Biochemist: A lone tyrosine stands among the leucines, alanines and glycines at this site on type III pantothenate kinase from Chloroflexota, the target of an 81-residue minibinder.

The target sequence is: MLLAIDIGNSNVTIGRFRNGSLLGTRRAATNPRASSDELELLLDGLLRLDDASFADISAIACASVVPSLTAALEAVAERRERPIVVAGVGTVPLPVRVERPGDVGADRLVNALAAARLYGTPAVVADFGTATTFDCVAVDGAYVGGAIAPGLELGLEALAARTAKLPRIELRAPDRAIGRDTVSAMQAGAVLGYQALASGLLARVRRELADASGVAPEAVHTILTGGLSAAPWATAIEGVEVIDPDLTLKGLGILHAEVSGGEPLELGLG

The starting binder is: MFDLSNPREAGIAWSLVPRFFELYLLEEETGDKELVEKELRKVFEEYVEEYGLDDSEESYEEIKEYKDAVMKIFRRRLGRR

A model of the two together, with the target as the first chain:
Amino acid sequence: MLLAIDIGNSNVTIGRFRNGSLLGTRRAATNPRASSDELELLLDGLLRLDDASFADISAIACASVVPSLTAALEAVAERRERPIVVAGVGTVPLPVRVERPGDVGADRLVNALAAARLYGTPAVVADFGTATTFDCVAVDGAYVGGAIAPGLELGLEALAARTAKLPRIELRAPDRAIGRDTVSAMQAGAVLGYQALASGLLARVRRELADASGVAPEAVHTILTGGLSAAPWATAIEGVEVIDPDLTLKGLGILHAEVSGGEPLELGLG
Amino acid sequence: MFDLSNPREAGIAWSLVPRFFELYLLEEETGDKELVEKELRKVFEEYVEEYGLDDSEESYEEIKEYKDAVMKIFRRRLGRR
Repeated sequence: MLLAIDIGNSNVTIGRFRNGSLLGTRRAATNPRASSDELELLLDGLLRLDDASFADISAIACASVVPSLTAALEAVAERRERPIVVAGVGTVPLPVRVERPGDVGADRLVNALAAARLYGTPAVVADFGTATTFDCVAVDGAYVGGAIAPGLELGLEALAARTAKLPRIELRAPDRAIGRDTVSAMQAGAVLGYQALASGLLARVRRELADASGVAPEAVHTILTGGLSAAPWATAIEGVEVIDPDLTLKGLGILHAEVSGGEPLELGLG
Repeated sequence: MFDLSNPREAGIAWSLVPRFFELYLLEEETGDKELVEKELRKVFEEYVEEYGLDDSEESYEEIKEYKDAVMKIFRRRLGRR
């Protein structure tokens, strides 16, 4: 089996692939201070929850935005004698047409690869995680950049930074945009404002990519992923083709297959 | 500062968050604090014109304090450094 590992700022997510099929996913909180031994123990534990072990793993594919954990994972792979591919501009089989290709996060490149291979081009991937990202693939399959904004929780924390007077509020959508008390007004401002920001940025990025591609915005493949992608407001965004919570892991499966001649991915829905 | 129970002021404050995120990314990319300050001045001038903010150094310093607080949160939460 292939072990796909997405090391994000908030979560480490793993998936196991057999014969191109994603068998399941597991998740743990990111500890950027973890030693290679602590990471190995975490991975062993997560595999065991699905009655698997490193004996079942023939290769590792990783996208990481945490350099210390990338190094730790490479040490684990060496000790366990497993080949590893680490996603980046040098390994992801996608042309990269931006000013500084090496500065693009591995997860963004892997999402772009998955979108291009599974859904087609031109494409926009919206990832609603710790940061909110929008990543664009041109009609010819090249990564051409995107946008980054804060995620909902991060944005709310930032909004509250100006005053010690803001009470902590729950992150739930109000049923009305007009709040009748302080708590309702804060909920409306934070949650609905984020929804408008995310939807507006997506619409603008789609329009720009569509114009550059000579197509209507509706012809741009639009894929949502990330922790908030299944929320009702996100599912209501116009023009969304698919919500794929496993997009990054599928991109790692594709990366491994194209680099090492592995089995093509089967399209899975979560 | 911004009164978040006032919808107009809440909207202005919220609209600044992604602008400060852009400054965070600029600082991460370049390490150039003077460039970040220059870009913040442009954001402030835009908000004076578009939203009618008070065009004073006191008002700018309030926006700068807001930016500094927000960027500290971004550095802590994103872990890129």

Structural biologist: However believable they seem, the structures and binding effects here are all computed, not measured. Each candidate is compared with its parent, the best design up to that point.

Biochemist: What does V17I+Y66W do to the binder?

Structural biologist: It is predicted to boost binding greatly, and becomes the parent. In the binder's first helix, I17 keeps valine's contact with target A158 and also reaches L159. In its third helix, Y66 lies against target R162, whereas W66 also meets L159 and hydrogen bonds to the backbone of A158. Binder I73 loses target A161. Both larger side chains probably cover this target helix better, but their contributions can't be separated.

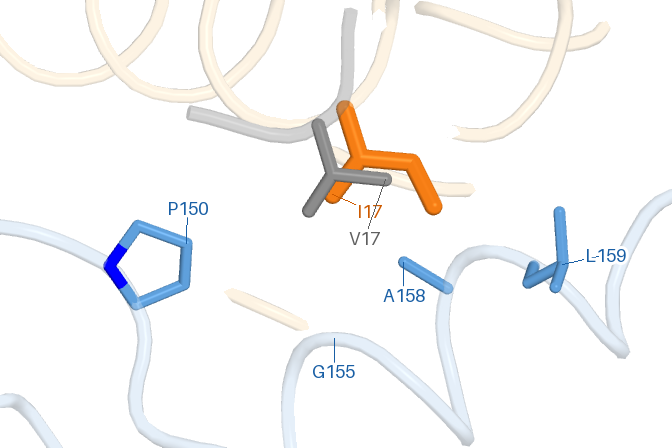
V17I beside target P150, G155, A158 and L159, with the old side chain gray, the new one orange and target residues blue. Only one of the repeated predictions is pictured each time, with dashes for its possible hydrogen bonds; the discussion ignores those that don't recur across predictions.

Biochemist: And P18H, in the first helix?

Structural biologist: That is predicted to boost binding, and is carried forward. The parent's proline has no consistent contact, while histidine reaches target A149, L197 and L201. Binder M1, W14 and R80 also pick up target R162, L152 and P67, respectively. The ring plausibly fills unused space, and removing proline may help the helix by restoring a backbone hydrogen bond donor.

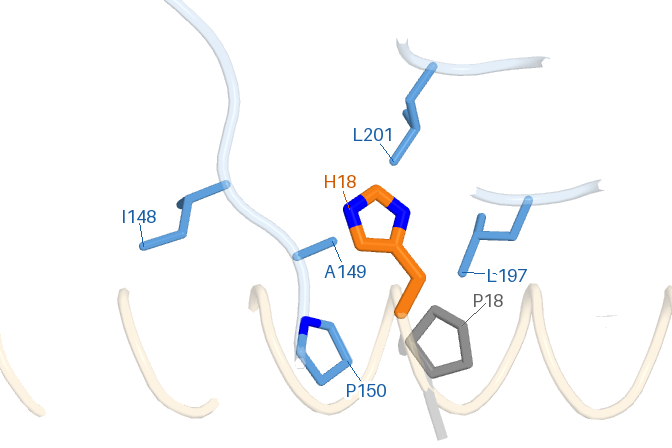
P18H with target I148, A149, P150, L197 and L201.

Biochemist: What about H18K at the same position?

Structural biologist: Predicted binding is about the same, so histidine stays. Lysine keeps target L197 and L201 but loses A149, and the contacts of binder M1 and R80 lapse. Its long hydrocarbon stem can apparently stand in for the ring, which suggests that reaching those leucines, or simply replacing proline, matters more than histidine's particular chemistry.

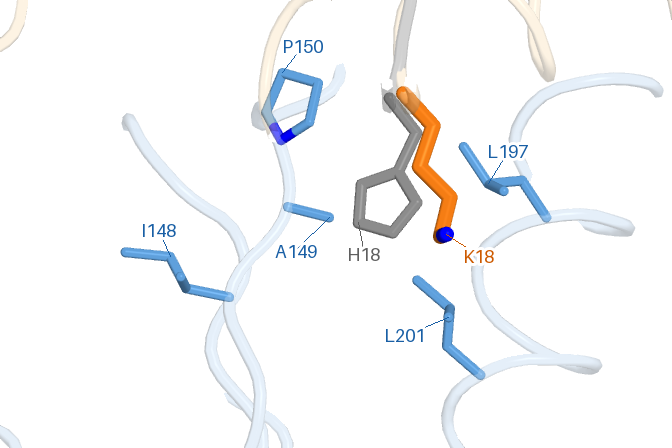
H18K near target A149, L197 and L201.

Biochemist: How does W66Q+F74M fare?

Structural biologist: This candidate is predicted to diminish binding and is set aside. Q66 touches target R162 and L166, but gives up L159 and the hydrogen bond to A158. Further along the third helix, F74 spans target P150 and L154, while methionine retains only L154. Flexible chains may cover this surface less well than broad aromatic rings, though either mutation could be responsible.

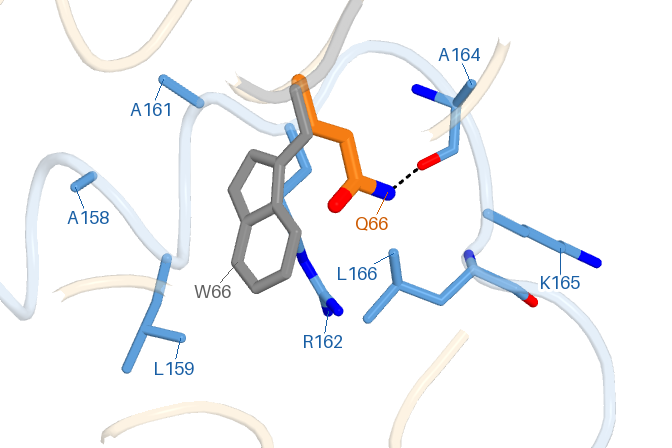
W66Q with target A158, L159, R162 and L166.

Biochemist: What happens with W14L+W66F?

Structural biologist: The pair is predicted to diminish binding, so both tryptophans remain. W14, in the first helix, bridges two target helices, touching L152, G155, L156 and L159 on one and A190, G193, Y194 and L197 on the other. It also hydrogen bonds to the backbone of A190. Leucine keeps only G193, Y194 and L197, and F66 keeps only R162. Neither replacement has the indole NH that can donate to a backbone carbonyl, so the cost probably combines lost surface with lost hydrogen bonds.

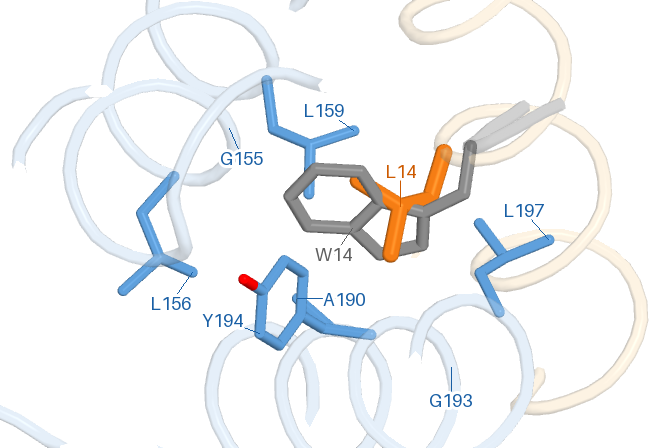
W14L among target G155, L156, L159, A190, G193, Y194 and L197.

Biochemist: And F2Y, in the binder's opening loop?

Structural biologist: It leaves predicted binding essentially unchanged and isn't kept. Phenylalanine has no stable partner on the target, and tyrosine only grazes R162. The added hydroxyl seems to have little to do at this edge of the interface.

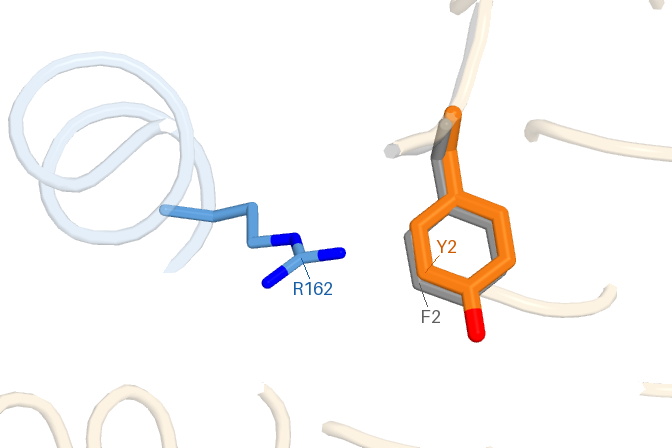
F2Y next to target R162.

Biochemist: What comes of E29D+R77V?

Structural biologist: No real change in binding is predicted, and the parent stands. In the first helix, the shorter D29 preserves glutamate's salt bridge to target R100. In the third, V77 still touches target L154 but forfeits arginine's salt bridges to E153 and E157. Binder L4, L78 and R80 also lose contacts. The contacts don't explain why these losses are tolerated.

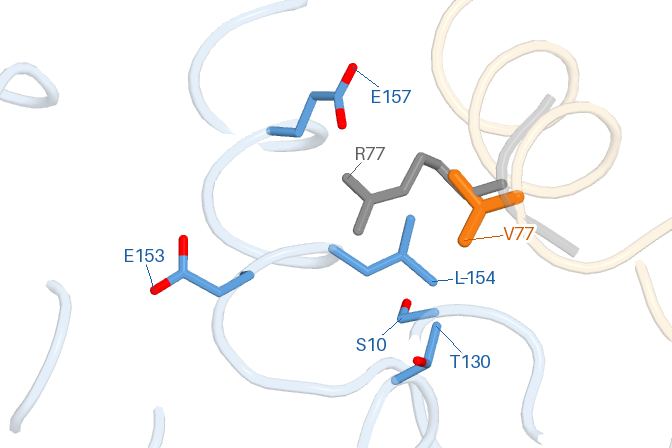
R77V with target E153, L154 and E157.

Biochemist: How about W14L+R77Y?

Structural biologist: That combination is predicted to diminish binding sharply, and is dropped. L14 stays against target G155, L159, A190, G193 and Y194, but loses L152, L156, L197 and the backbone hydrogen bond. Y77 touches target L154 and E157, with a hydrogen bond to E157 in place of the salt bridges. Both candidates carrying W14L fall behind, which points to a need for tryptophan, although each includes another mutation.

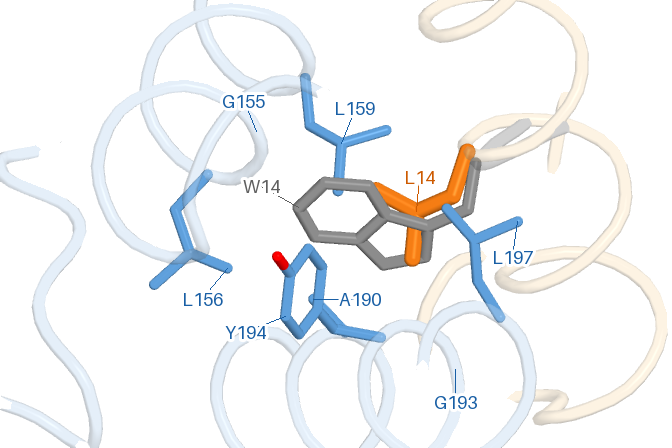
W14L facing target L156, L159, A190, Y194 and L197.

Biochemist: What is the effect of L4I+R76K?

Structural biologist: Modelled binding holds level, and neither mutation is adopted. In the opening loop, L4 rests on target L159 and M186, whereas isoleucine only brushes these and their neighbours. In the third helix, K76 keeps the positive charge but not arginine's salt bridge to target E157. That bridge may be dispensable because binder R77 also pairs with E157.

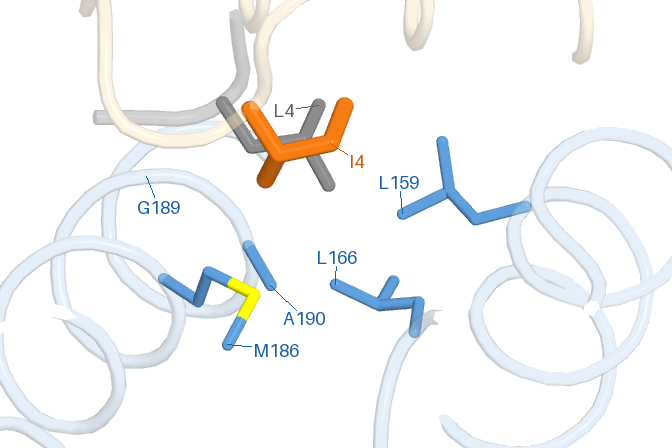
L4I near target L159, L166, M186, G189 and A190.

Biochemist: And R77M on its own?

Structural biologist: It is predicted to diminish binding, so arginine stays. Methionine keeps target L154 but cannot form the salt bridges to E153 and E157, and binder R80 loses target P67. Lost charge pairing is the tempting explanation, yet E29D+R77V removes the same bridges with no evident penalty. The contacts alone don't account for the difference.

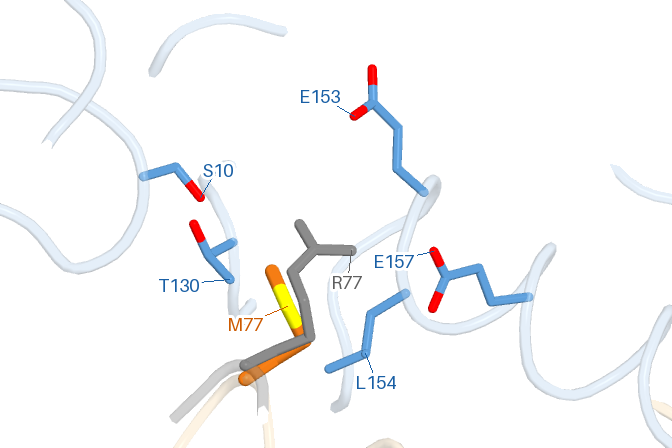
R77M beside target E153, L154 and E157.

Biochemist: Where does F21L+V70A land?

Structural biologist: It is predicted to boost binding, making this the new parent. L21, in the first helix, touches the same target strand residues as phenylalanine: I148, A149 and P150. A70, in the third, only skims target A158, where valine sits against it. Meanwhile binder I17 and H18 gain target P150 and binder F74 gains A158, though M1 and L4 in the opening loop lose contacts. The smaller side chains may let their neighbours settle closer, but neither mutation can take the credit alone.

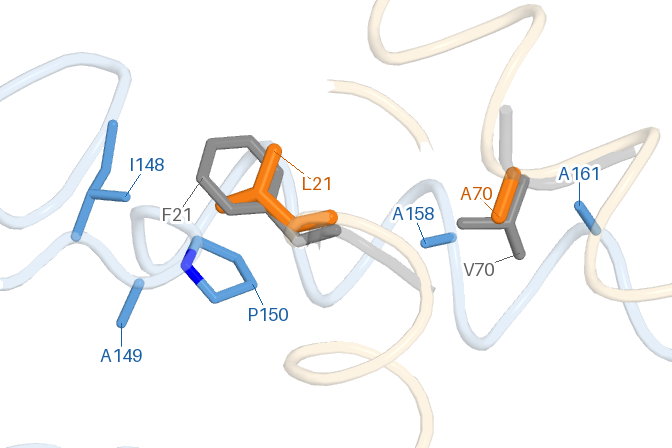
F21L+V70A with target I148, A149, P150, A158 and A161.

Biochemist: What does F2H+I17E do?

Structural biologist: It is expected to diminish binding greatly and is discarded. H2, like phenylalanine, hardly reaches target R162. E17 keeps target A158 and L159, trades P150 for G155, and hydrogen bonds to the backbone of L159. Binder H18 loses P150 too, while W14, I73 and F74 gain contacts. The likeliest problem is a carboxylate in a nonpolar patch, where a hydrogen bond would scarcely repay the cost of shedding water.

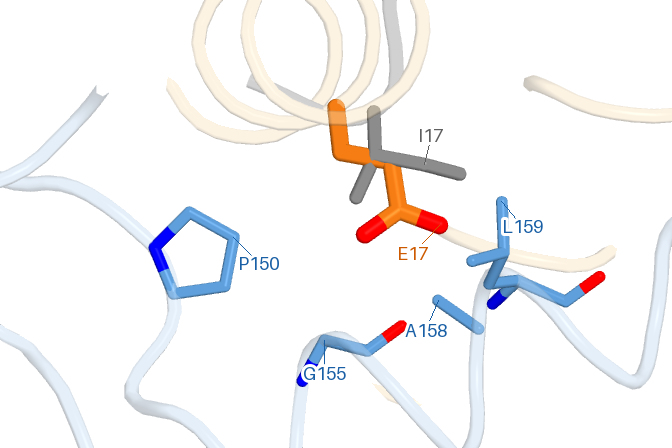
I17E against target P150, G155, A158 and L159.

Biochemist: And F2W+I17W, at those same positions?

Structural biologist: This too is predicted to diminish binding severely, leaving the parent in place. The binder can't be placed reliably, so there are no new contacts to interpret. The parent's I17 fits against target P150, A158 and L159, while F2 is peripheral. Crowding at position 17 is therefore a reasonable guess, but only that.

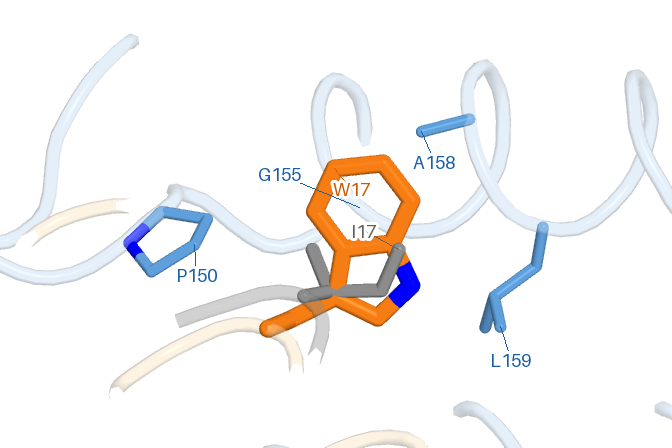
I17W with target P150, G155, A158 and L159.

Biochemist: What about the charge reversal E29K?

Structural biologist: Predicted binding scarcely moves, and glutamate is retained. In this parent, E29 has only a glancing contact with target R100. Lysine lies alongside that arginine despite their like charges, and binder E65 gains a salt bridge to target R162. With aspartate also tolerated earlier, charge at position 29 seems to matter little.

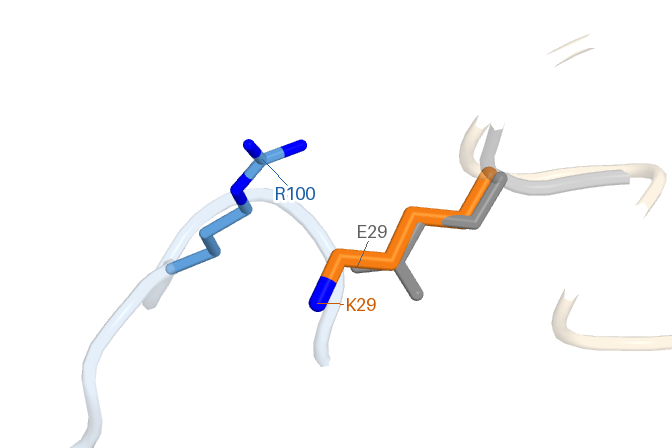
E29K beside target R100.

Biochemist: How does I17V+L78V compare?

Structural biologist: It is predicted to diminish binding and isn't carried forward. V17 still touches target P150, A158 and L159, though with less bulk. Near the end of the third helix, L78 rests against target T130 and L154, whereas valine makes only faint contact with them and N9. Either shortening could loosen the fit, and valine also suits a helix less well than leucine.

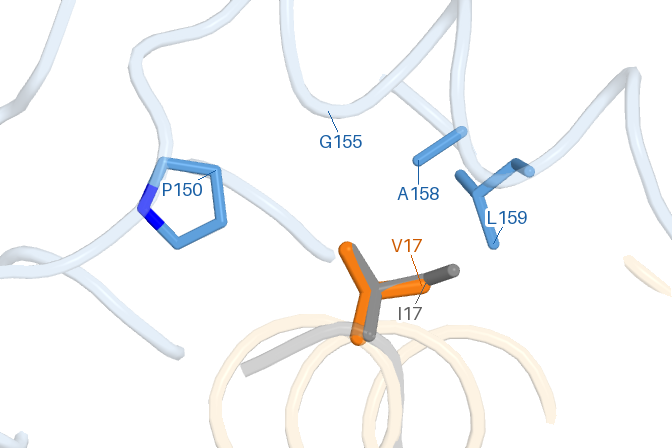
I17V near target P150, G155, A158 and L159.

Biochemist: Which design comes out best overall?

Structural biologist: The one carrying V17I+P18H+F21L+Y66W+V70A. Together these mutations are predicted to boost binding greatly over the start, and the interface is modelled with confidence.

Its sequence is: MFDLSNPREAGIAWSLIHRFLELYLLEEETGDKELVEKELRKVFEEYVEEYGLDDSEESYEEIKEWKDAAMKIFRRRLGRR

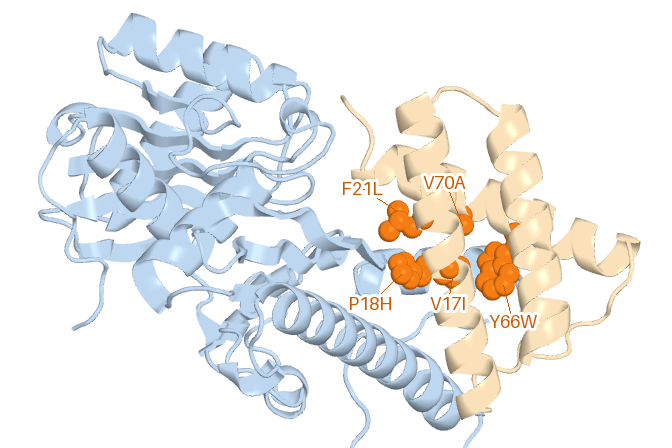
The whole final complex, with the target pale blue, the binder pale orange and side chains that differ from the start as orange spheres.

Biochemist: So what does this target want from a binder?

Structural biologist: The predictions favor a closely fitted, mostly nonpolar face whose rings also hydrogen bond to the target's backbone. Binder W14 lies between the helices bearing target L156 and Y194 and bonds to A190, while binder W66 covers target L159 and R162 and bonds to A158. Position 18 does well with a side chain that reaches target L197 and L201, and in the final design its histidine also bonds to the backbone of I148.

Around these, they favor moderate bulk on the binder: isoleucine at 17, leucine at 21 paired with alanine at 70, and F74 and L78 against target L154. Arginine at 77, facing target E157, is a sound choice, although the evidence for needing its charge is mixed. Binder positions 2, 4, 29 and 76 look more forgiving.

They argue against proline at 18 and methionine at 77. On the less direct evidence of paired mutations, they also argue against shrinking either tryptophan, trimming F74 or L78, and putting a negative charge or a large ring at 17.